A minibinder against the damage-inducible protein DinB

The surface that the binder covered on DinB, a damage-inducible protein from Bacteroidota, was built from helices, strands and the loops around them. The helices offered aromatic and aliphatic side chains, the strands offered both side chains and exposed backbone, and the loops carried several charged residues.

Target sequence: MALAQALLSEIEHESKSTRKLLELVPVEHFDWRPHEKSMTLKGLAIHIAQLASYPGIIISSPYLDFAENTIKKPEIDTTEDLLKVFQQGNDATLNAIRSADETVFNQNWILRKGEHLILDAPRSVAIRQMGLNHLYHHRAQLGVYLRLLNIPIPGMYGPSSDEMAQFNR

Starting binder, 80 residues: SDAADDRYSPDEMEELAASARALIALTGNREIKRKLRSLLGLVESSSPEEDNIVTILGFVGIRIDVLAAEIEELKRRGLD

Backbone model:
């Protein structure tokens, strides 16, 4: 299977699960955090939503330099704003993958901030590490945040306790 | 502003810098040291309130972990 087709299948499936969690993020708890060393709920949710765009950025450019300030911080006041940022980034990622020549995935991609190199690796590696694995890591954290706030959550890779309780009633 | 609540904590930034410094001291590999010094310089030159700081330092953390694993592999093979 070509890498593009595998990525499309994965991202289309995973994005539905990510959206289910993001839509549960309540505005009234945006400033809440589980610990003083943790991100706020808003900060974590924004980070997840922005990461959805990164596979697309990696495909569509020869590099990303944070010193160029080309990525705008989103203005998020509501859960709907959050979902719009996520959906726009996810759609851009899917479109970039669909349009990509398969050879670009083995080409090296540069991530830096000014003179400070962060990564020089094949796009396939950057997409996996920086975009996908990173998003799934934080998405798992979001599930824990929502649980601590006593919000029922959907299952990720199997049913949640909330879903099982619904089936048994 | 409430933008500060969406940032990497100063403690977490110090932990990243400390990790990079420890790995620099641990390895004899010149290329890995150079990469770690670049990451360390980035952390030290960054403010916790910058736009994109959470994403930037998340990426730095991933890179530090990968380089740490490379050092361990080189030591296991007797090459560091």
């Amino acid at each position: 299977m070509a890498l593009a087709q595998a990525l499309l299948s994965e991202i289309e499936h995973e994005s539905k699960s990510t959206r289910k969690l993001l839509e549960l993020v309540p505005v009234e708890h945006f400033d809440w955090r589980p610990h003083e060393k943790s991100m706020t709920l808003k900060g974590l949710a924004i980070h997840i939503a922005q990461l959805a765009s990164y596979p697309g950025i990696i495909i569509s450019s020869p590099y990303l330099d944070f010193a160029e300030n080309t990525i705008k911080k989103p203005e998020i006041d509501t859960t709907e704003d959050l979902l719009k940022v996520f959906q726009q980034g996810n759609d851009a990622t899917l479109n970039a993958i669909r349009s990509a020549d398969e050879t670009v995935f083995n080409q090296n991609w540069i991530l830096r901030k000014g003179e400070h190199l962060i990564l020089d690796a094949p796009r396939s590696v950057a997409i996996r590490q920086m975009g996908l694995n990173h998003l799934y890591h934080h998405r798992a954290q979001l599930g824990v945040y929502l649980r601590l706030l006593n919000i029922p959550i959907p299952g990720m890779y199997g049913p949640s306790s909330d879903e099982m309780a619904q089936f048994n009633r | 502003s409430d933008a500060a609540d969406d940032r990497y904590s100063p403690d977490e930034m110090e932990e990243l810098a400390a990790s990079a410094r420890a790995l620099i001291a641990l390895t004899g590999n010149r290329e890995i040291k150079r990469k770690l010094r670049s990451l360390l310089g980035l952390v030290e030159s960054s403010s916790p309130e910058e736009d994109n700081i959470v994403t930037i330092l998340g990426f730095v953390g991933i890179r530090i972990d990968v380089l740490a694993a490379e050092i361990e592999e080189l030591k296991r093979r007797g090459l560091d």

Every structure and outcome here came from computational prediction, and none was tested at the bench.

In the starting model, the binder's second helix lay against the target's strand residues H116, L117 and I118. The following loop reached the target's K113, F66 and I71, and the third helix set F59 among the target's L51, Y54, F66, L111, M130 and H134. Each mutant was made from the current lead, initially this starting design, and compared with it. Mutations always refer to the binder.

Introducing S46E gave a large decline in predicted binding. The serine, in the loop after the second helix, had hydrogen-bonded to the target's K113. Glutamate might seem a natural partner for lysine, but the mutant could not be placed reliably on the target. Perhaps this loop needed a short side chain more than another charge.

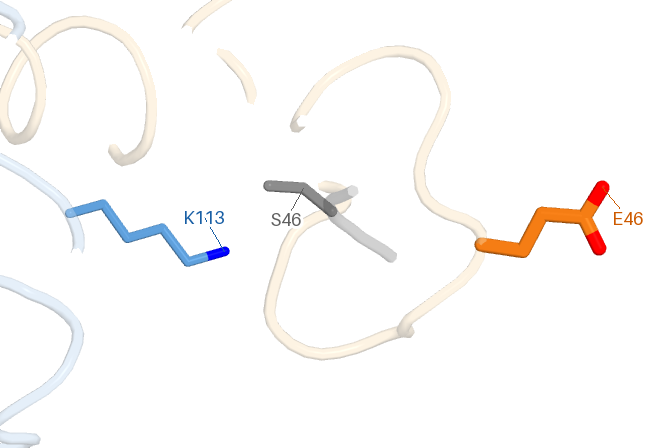
S46E laid onto the earlier pose near the target's K113, with the old side chain gray, the new one orange and target residues blue. Throughout, dashed lines are the polar contacts of just the one model drawn; the discussion ignores those that don't recur across predictions.

The binder bearing S38N/L42A/V54P outperformed the current lead in the prediction and took its place. In the second helix, N38 kept the serine's hydrogen bond to the backbone of the target's L117 and traded the backbone bond with H116 for packing against both residues. L42 had touched the target's K113, H116 and I118, whereas alanine touched only I118. Early in the third helix, proline rested on the target's H47 as valine had.

Elsewhere, the binder's S45 and I56 picked up the target's K113 and its D51 reached K73, while its T55 lost a hydrogen bond to H47. Trimming the leucine may have let the binder settle around K113, and proline often suits the start of a helix, but no mutation could be credited alone.

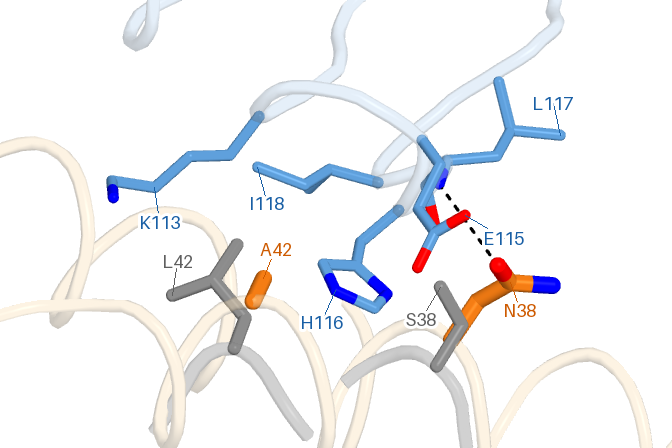
S38N and L42A beside the target's K113, H116, L117 and I118.

In the D5W mutant, predicted recognition of the target was far poorer than in the current lead. The aspartate, near the binder's N-terminus, had only grazed the target's T40 and K73, yet with tryptophan no dependable complex emerged. A bulky ring may have been hard to fit there, though such faint contacts hardly explained the size of the effect.

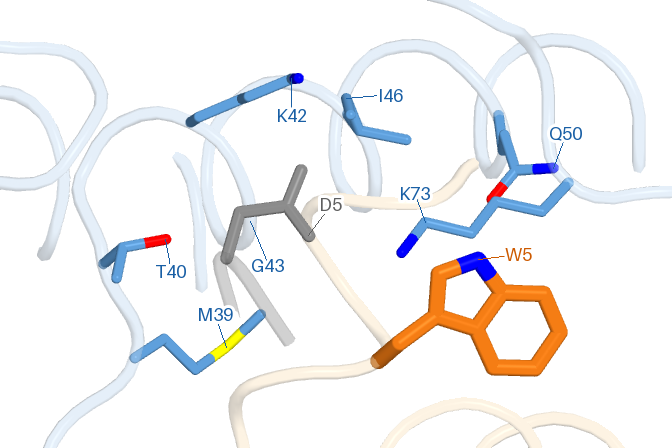
D5W superimposed on the earlier pose, near target residues including M39, T40 and K73.

With R7K/F59P/R63N came a steep fall in predicted binding, and the binder had no convincing position on the target. R7 had made no lasting contact. F59, however, had filled the hydrophobic patch, and R63 had lain across the target's I118, L119 and M130 while hydrogen-bonding to the I118 backbone. Proline would remove the ring and probably distort the third helix, and asparagine lacks arginine's reach, so either could have been responsible.

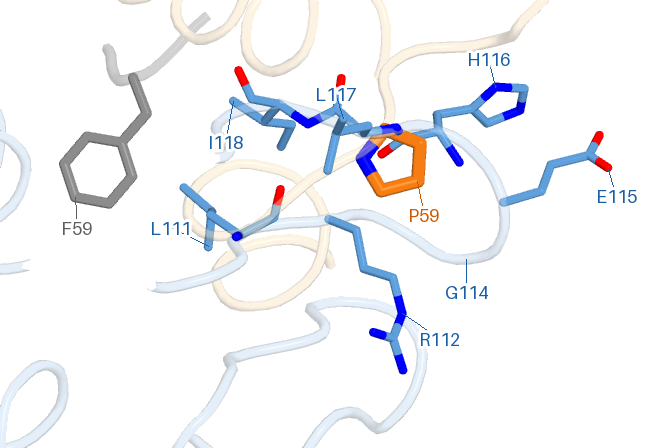
F59P overlaid on the earlier pose, with target residues including L111, H116, L117 and I118.

The binder carrying D2Q/E50W/R63W was predicted to fall far short of the current lead. Position 2 stayed clear of the target. The loop residue E50 lost its salt bridge to the target's K113, its replacement merely brushing N69, and W63 retained only the packing on the target's L119. The binder shifted, and its D51 and N52 lost their hold on the target's K73, F66 and I71. Giving up two polar anchors at once was a plausible cause.

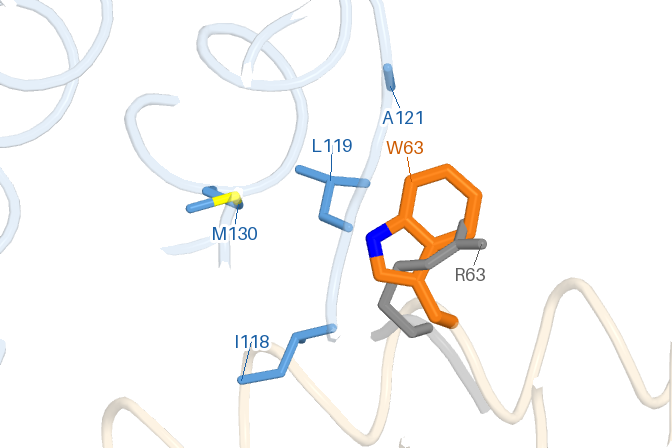
R63W with the target's I118, L119, A121 and M130.

In the E12R mutant, modelled recognition improved over the current lead, and this became the new lead. The glutamate, in the first helix, had scarcely reached the target's K37, and the arginine made no persistent contact at all. The contacts therefore did not explain the gain; an effect on the binder's own helix or overall charge was possible.

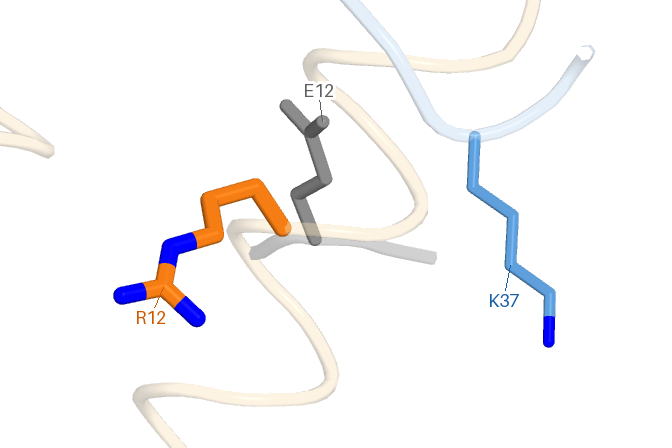
E12R and the target's K37.

Introducing S46F/D51H/I56F lowered predicted binding. F46 gave up the serine's hydrogen bond and only skimmed the target's K113, while H51 left the target's K72 and K73 for N69. In the third helix, F56 kept the isoleucine's contacts with the target's F66 and K113 and added I118, but the binder's N52 came off F66 and its V60 off I118. New contacts, including hydrogen bonds from the binder's S45 and N52, apparently did not compensate. The result fitted a preference for serine at 46 without isolating it.

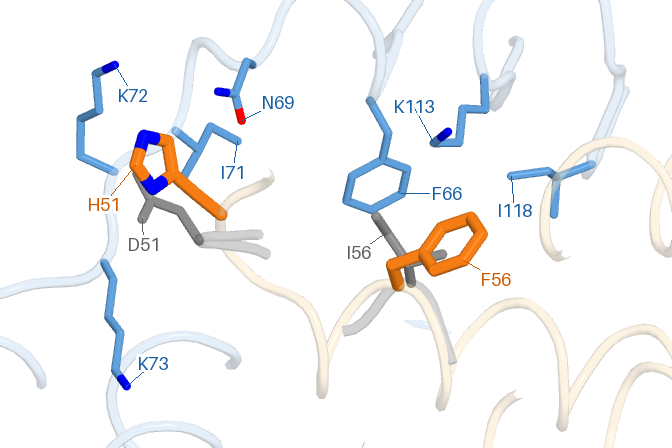
D51H and I56F among the target's F66, N69, K72, K73, K113 and I118.

The binder bearing T55D performed like the current lead in the prediction and was not kept. The threonine in the third helix had packed against the target's Y54. Aspartate hydrogen-bonded to the target's H47 and Y54 and touched F66 as well. The cost of stripping water from a carboxylate may have cancelled the value of those bonds.

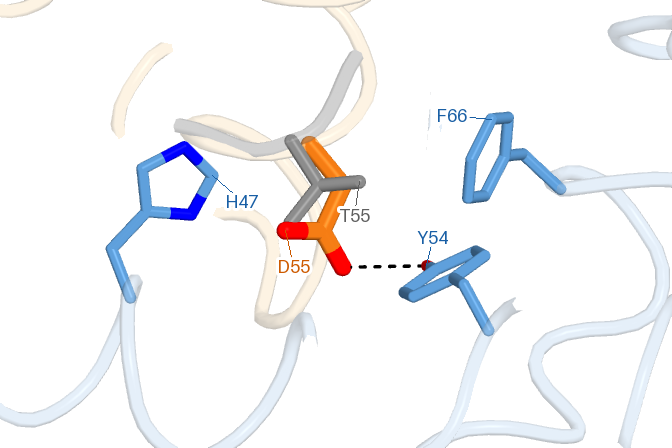
T55D with the target's H47, Y54 and F66.

In the I53V mutant, computed recognition matched that of the current lead. Neither side chain at this third-helix position engaged the target consistently. The binder's P54 slipped off the target's H47, and its V60 off I118, at no apparent cost.

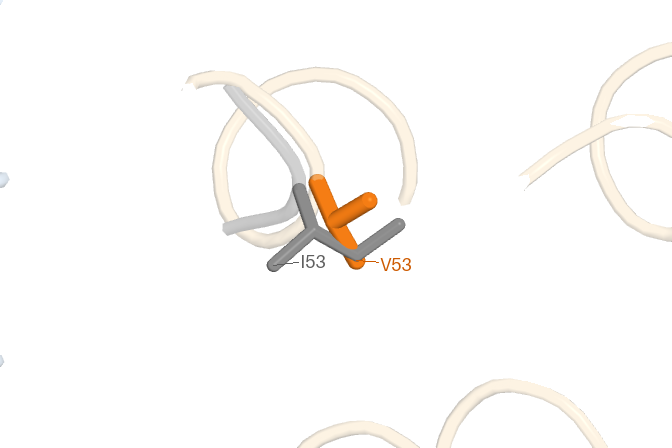
I53V, with no target residue near enough to be drawn.

Making N52D/T55D/I56L produced no real shift in predicted binding. In the loop, D52 still packed on the target's F66 and I71 but lost the hydrogen bond to the I71 backbone. D55 repeated its bonds to the target's H47 and Y54, and L56 covered F66 and K113 as isoleucine had. The binder's D51 gained a hydrogen bond to the target's K73 backbone as its S45 lost one to K113. With the packing preserved, these polar exchanges seemed to balance.

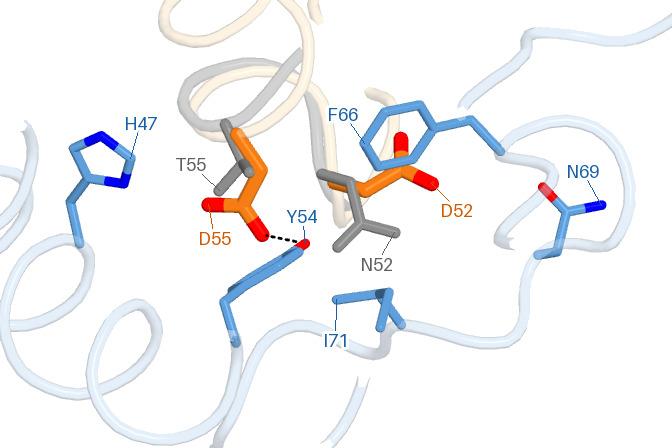
T55D and N52D near the target's H47, Y54, F66, N69 and I71.

The binder with S45E was predicted to do about as well as the current lead. At the end of the second helix, the backbone hydrogen bond with the target's K113 gave way to a hydrogen bond and packing with H116, and the binder's I56 also left K113. The new carboxylate sat close to the target's E115, where repulsion may have offset any benefit.

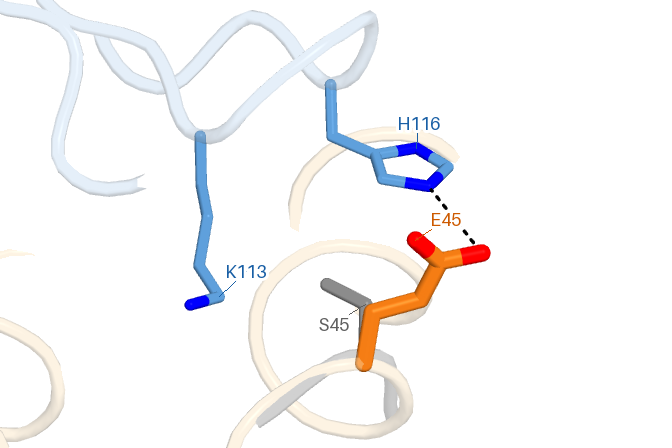
S45E beside the target's K113 and H116.

In the D51S/F59L/R63K mutant, predicted recognition was much weaker than in the current lead. S51 let go of the target's K72 but stayed on K73 and hydrogen-bonded to the I71 backbone. L59 reached only M130 of the target's hydrophobic patch, and K63 lost arginine's backbone hydrogen bond, hardly meeting I118 and L119. The binder's I56, V60 and I62 shed contacts too. Conservative as the changes at 59 and 63 looked, together they seemed to loosen the third helix.

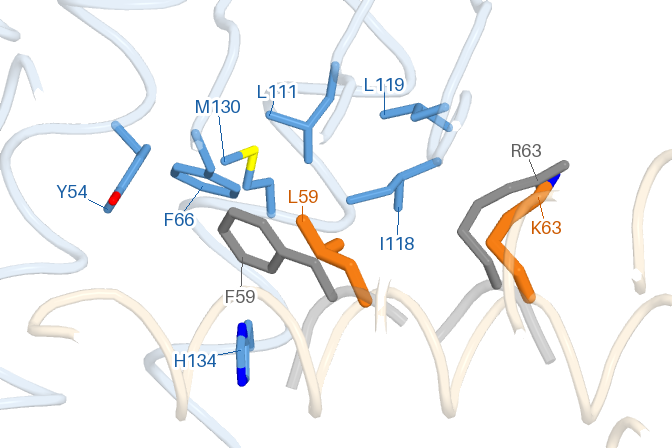
F59L and R63K facing the target's Y54, F66, L111, I118, L119, M130 and H134.

Introducing E50D left predicted binding essentially unchanged. The shorter acid lost the salt bridge to the target's K113, and the binder's S46 lost its hydrogen bond to the same lysine. Neither bond therefore appeared essential, which suggested that the S46E result reflected more than a missing hydrogen bond.

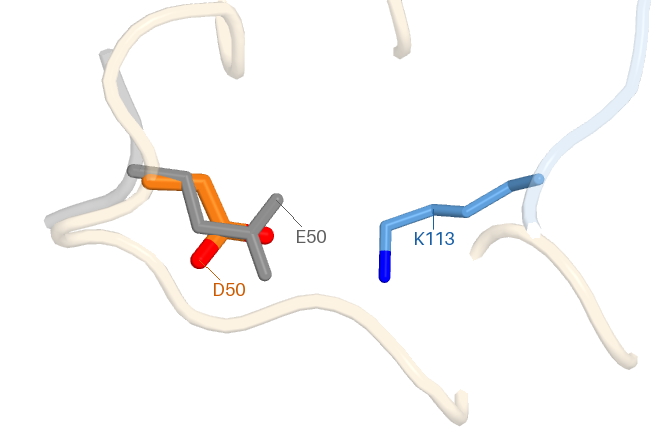
E50D and the target's K113.

The binder bearing D2E/D51E/G58E underperformed the current lead in the prediction. Position 2 again made no lasting contact, and E51 stayed on the target's K72 and K73, adding a hydrogen bond to the K73 backbone. In the third helix, G58 had only just reached the target's H134, whereas glutamate pressed against it and hydrogen-bonded to it and H138. Meanwhile the binder's Y8 came away from the target's S38, and its P54 from H47. The larger side chain at 58 may have wedged the helix outward, though it was never tried alone.

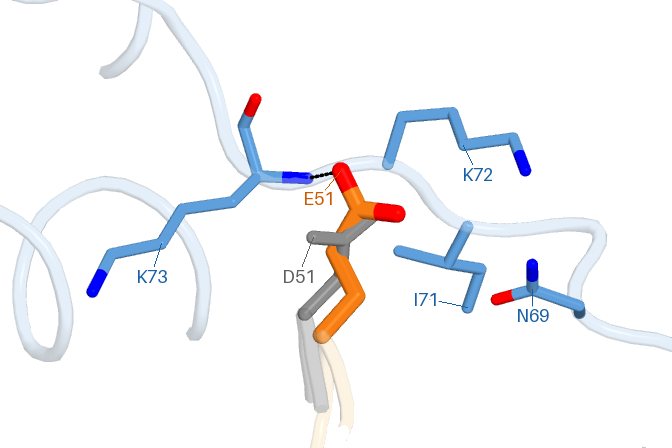
D51E near the target's N69, I71, K72 and K73.

In the D5E/A42E/F59K mutant, modelled recognition was far below that of the current lead, and no trustworthy pose was found. D5 had no stable contact in this lead, but A42 had rested on the target's I118 and F59 in the hydrophobic patch. Both nonpolar contacts were replaced by charges, which would probably be costly to bury.

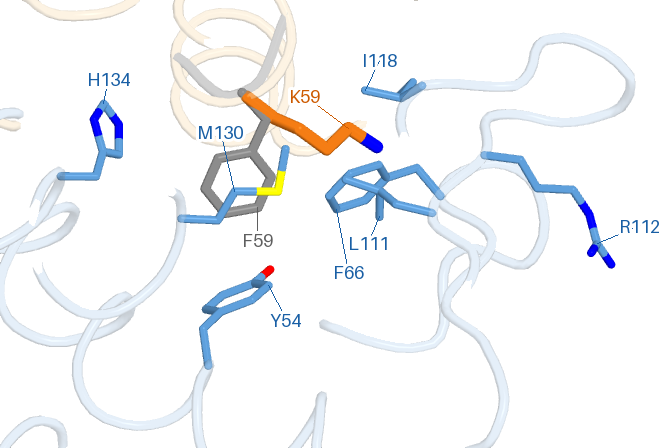
F59K placed on the earlier pose among the target's Y54, F66, L111, I118, M130 and H134.

With D6V, predicted binding stayed about where it was. The aspartate near the N-terminus had formed a salt bridge with the target's R33, and valine made no regular contact; the binder's V60 also left the target's I118. An ion pair at the edge of the interface, presumably exposed to water, seemed to be worth little.

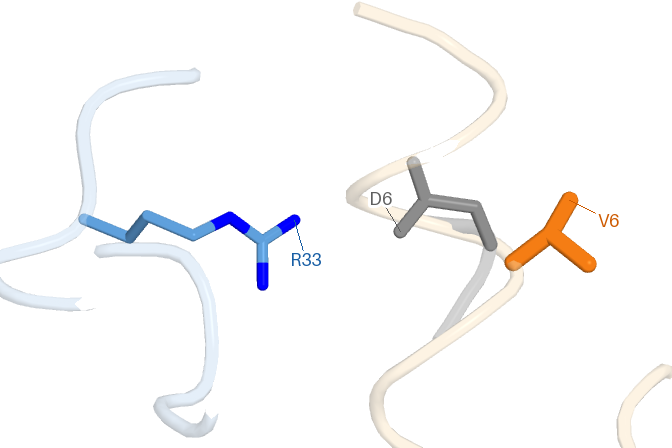
D6V and the target's R33.

The binder carrying F59I was predicted to perform on a par with the current lead. Isoleucine gave up the target's L51, Y54, F66 and H134, kept L111 and M130, and added I118. The binder's R63 gained a hydrogen bond to the target's Q129, while its N52, V60 and I62 each lost a contact. An aromatic ring was thus apparently not required, at least with R63 present, and the earlier F59L result could not simply be blamed on losing it.

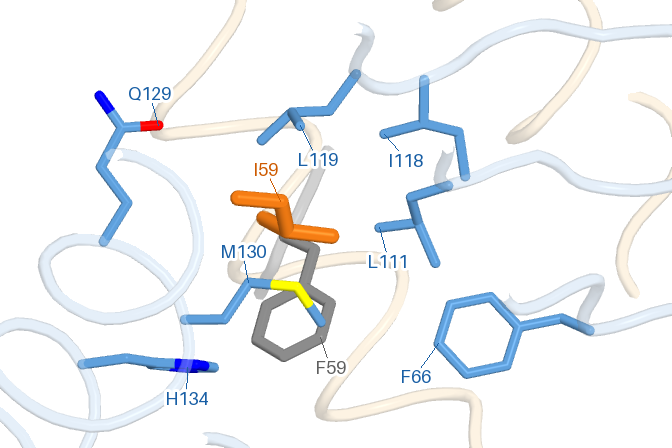
F59I among the target's F66, L111, I118, L119, Q129, M130 and H134.

The best design overall carried S38N/L42A/V54P and E12R. Its interface was modelled with confidence, and its predicted binding was far better than that of the starting design.

Final sequence: SDAADDRYSPDRMEELAASARALIALTGNREIKRKLRNLLGAVESSSPEEDNIPTILGFVGIRIDVLAAEIEELKRRGLD

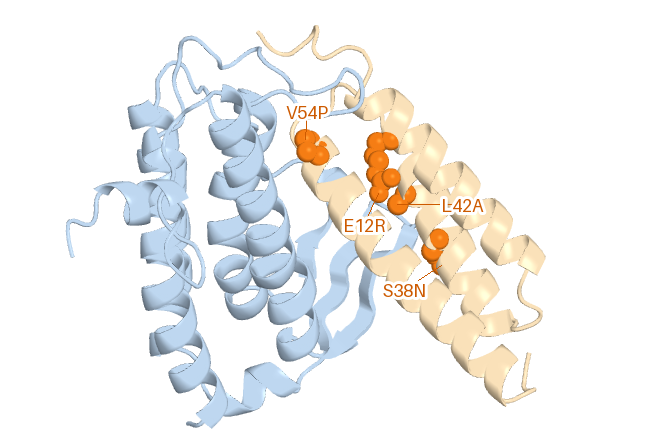
The final complex, with the target pale blue, the binder pale orange and the side chains that differ from the start as orange spheres.

The predictions favored a binder whose third helix covered the target's hydrophobic patch around F66, L111 and M130. That meant phenylalanine or isoleucine at binder position 59, an aliphatic residue at 56, and I62 alongside. They also favored arginine at 63, reaching the target's I118 backbone: every mutant that replaced it did far worse, although always with other changes. Against the target's strand, the preferred arrangement was N38 bonding to the L117 backbone and a small A42 on I118, introduced together with P54 against the target's H47. Serine was preferred at 46, and arginine at 12 for reasons the contacts left open.

The changes to avoid were glutamate at 46 and tryptophan at 5 and, less certainly, proline or lysine at 59 and glutamate at 42 or 58. The salt bridges to the target's R33 and K113 were individually dispensable, and extra hydrogen bonds did not by themselves improve predicted binding.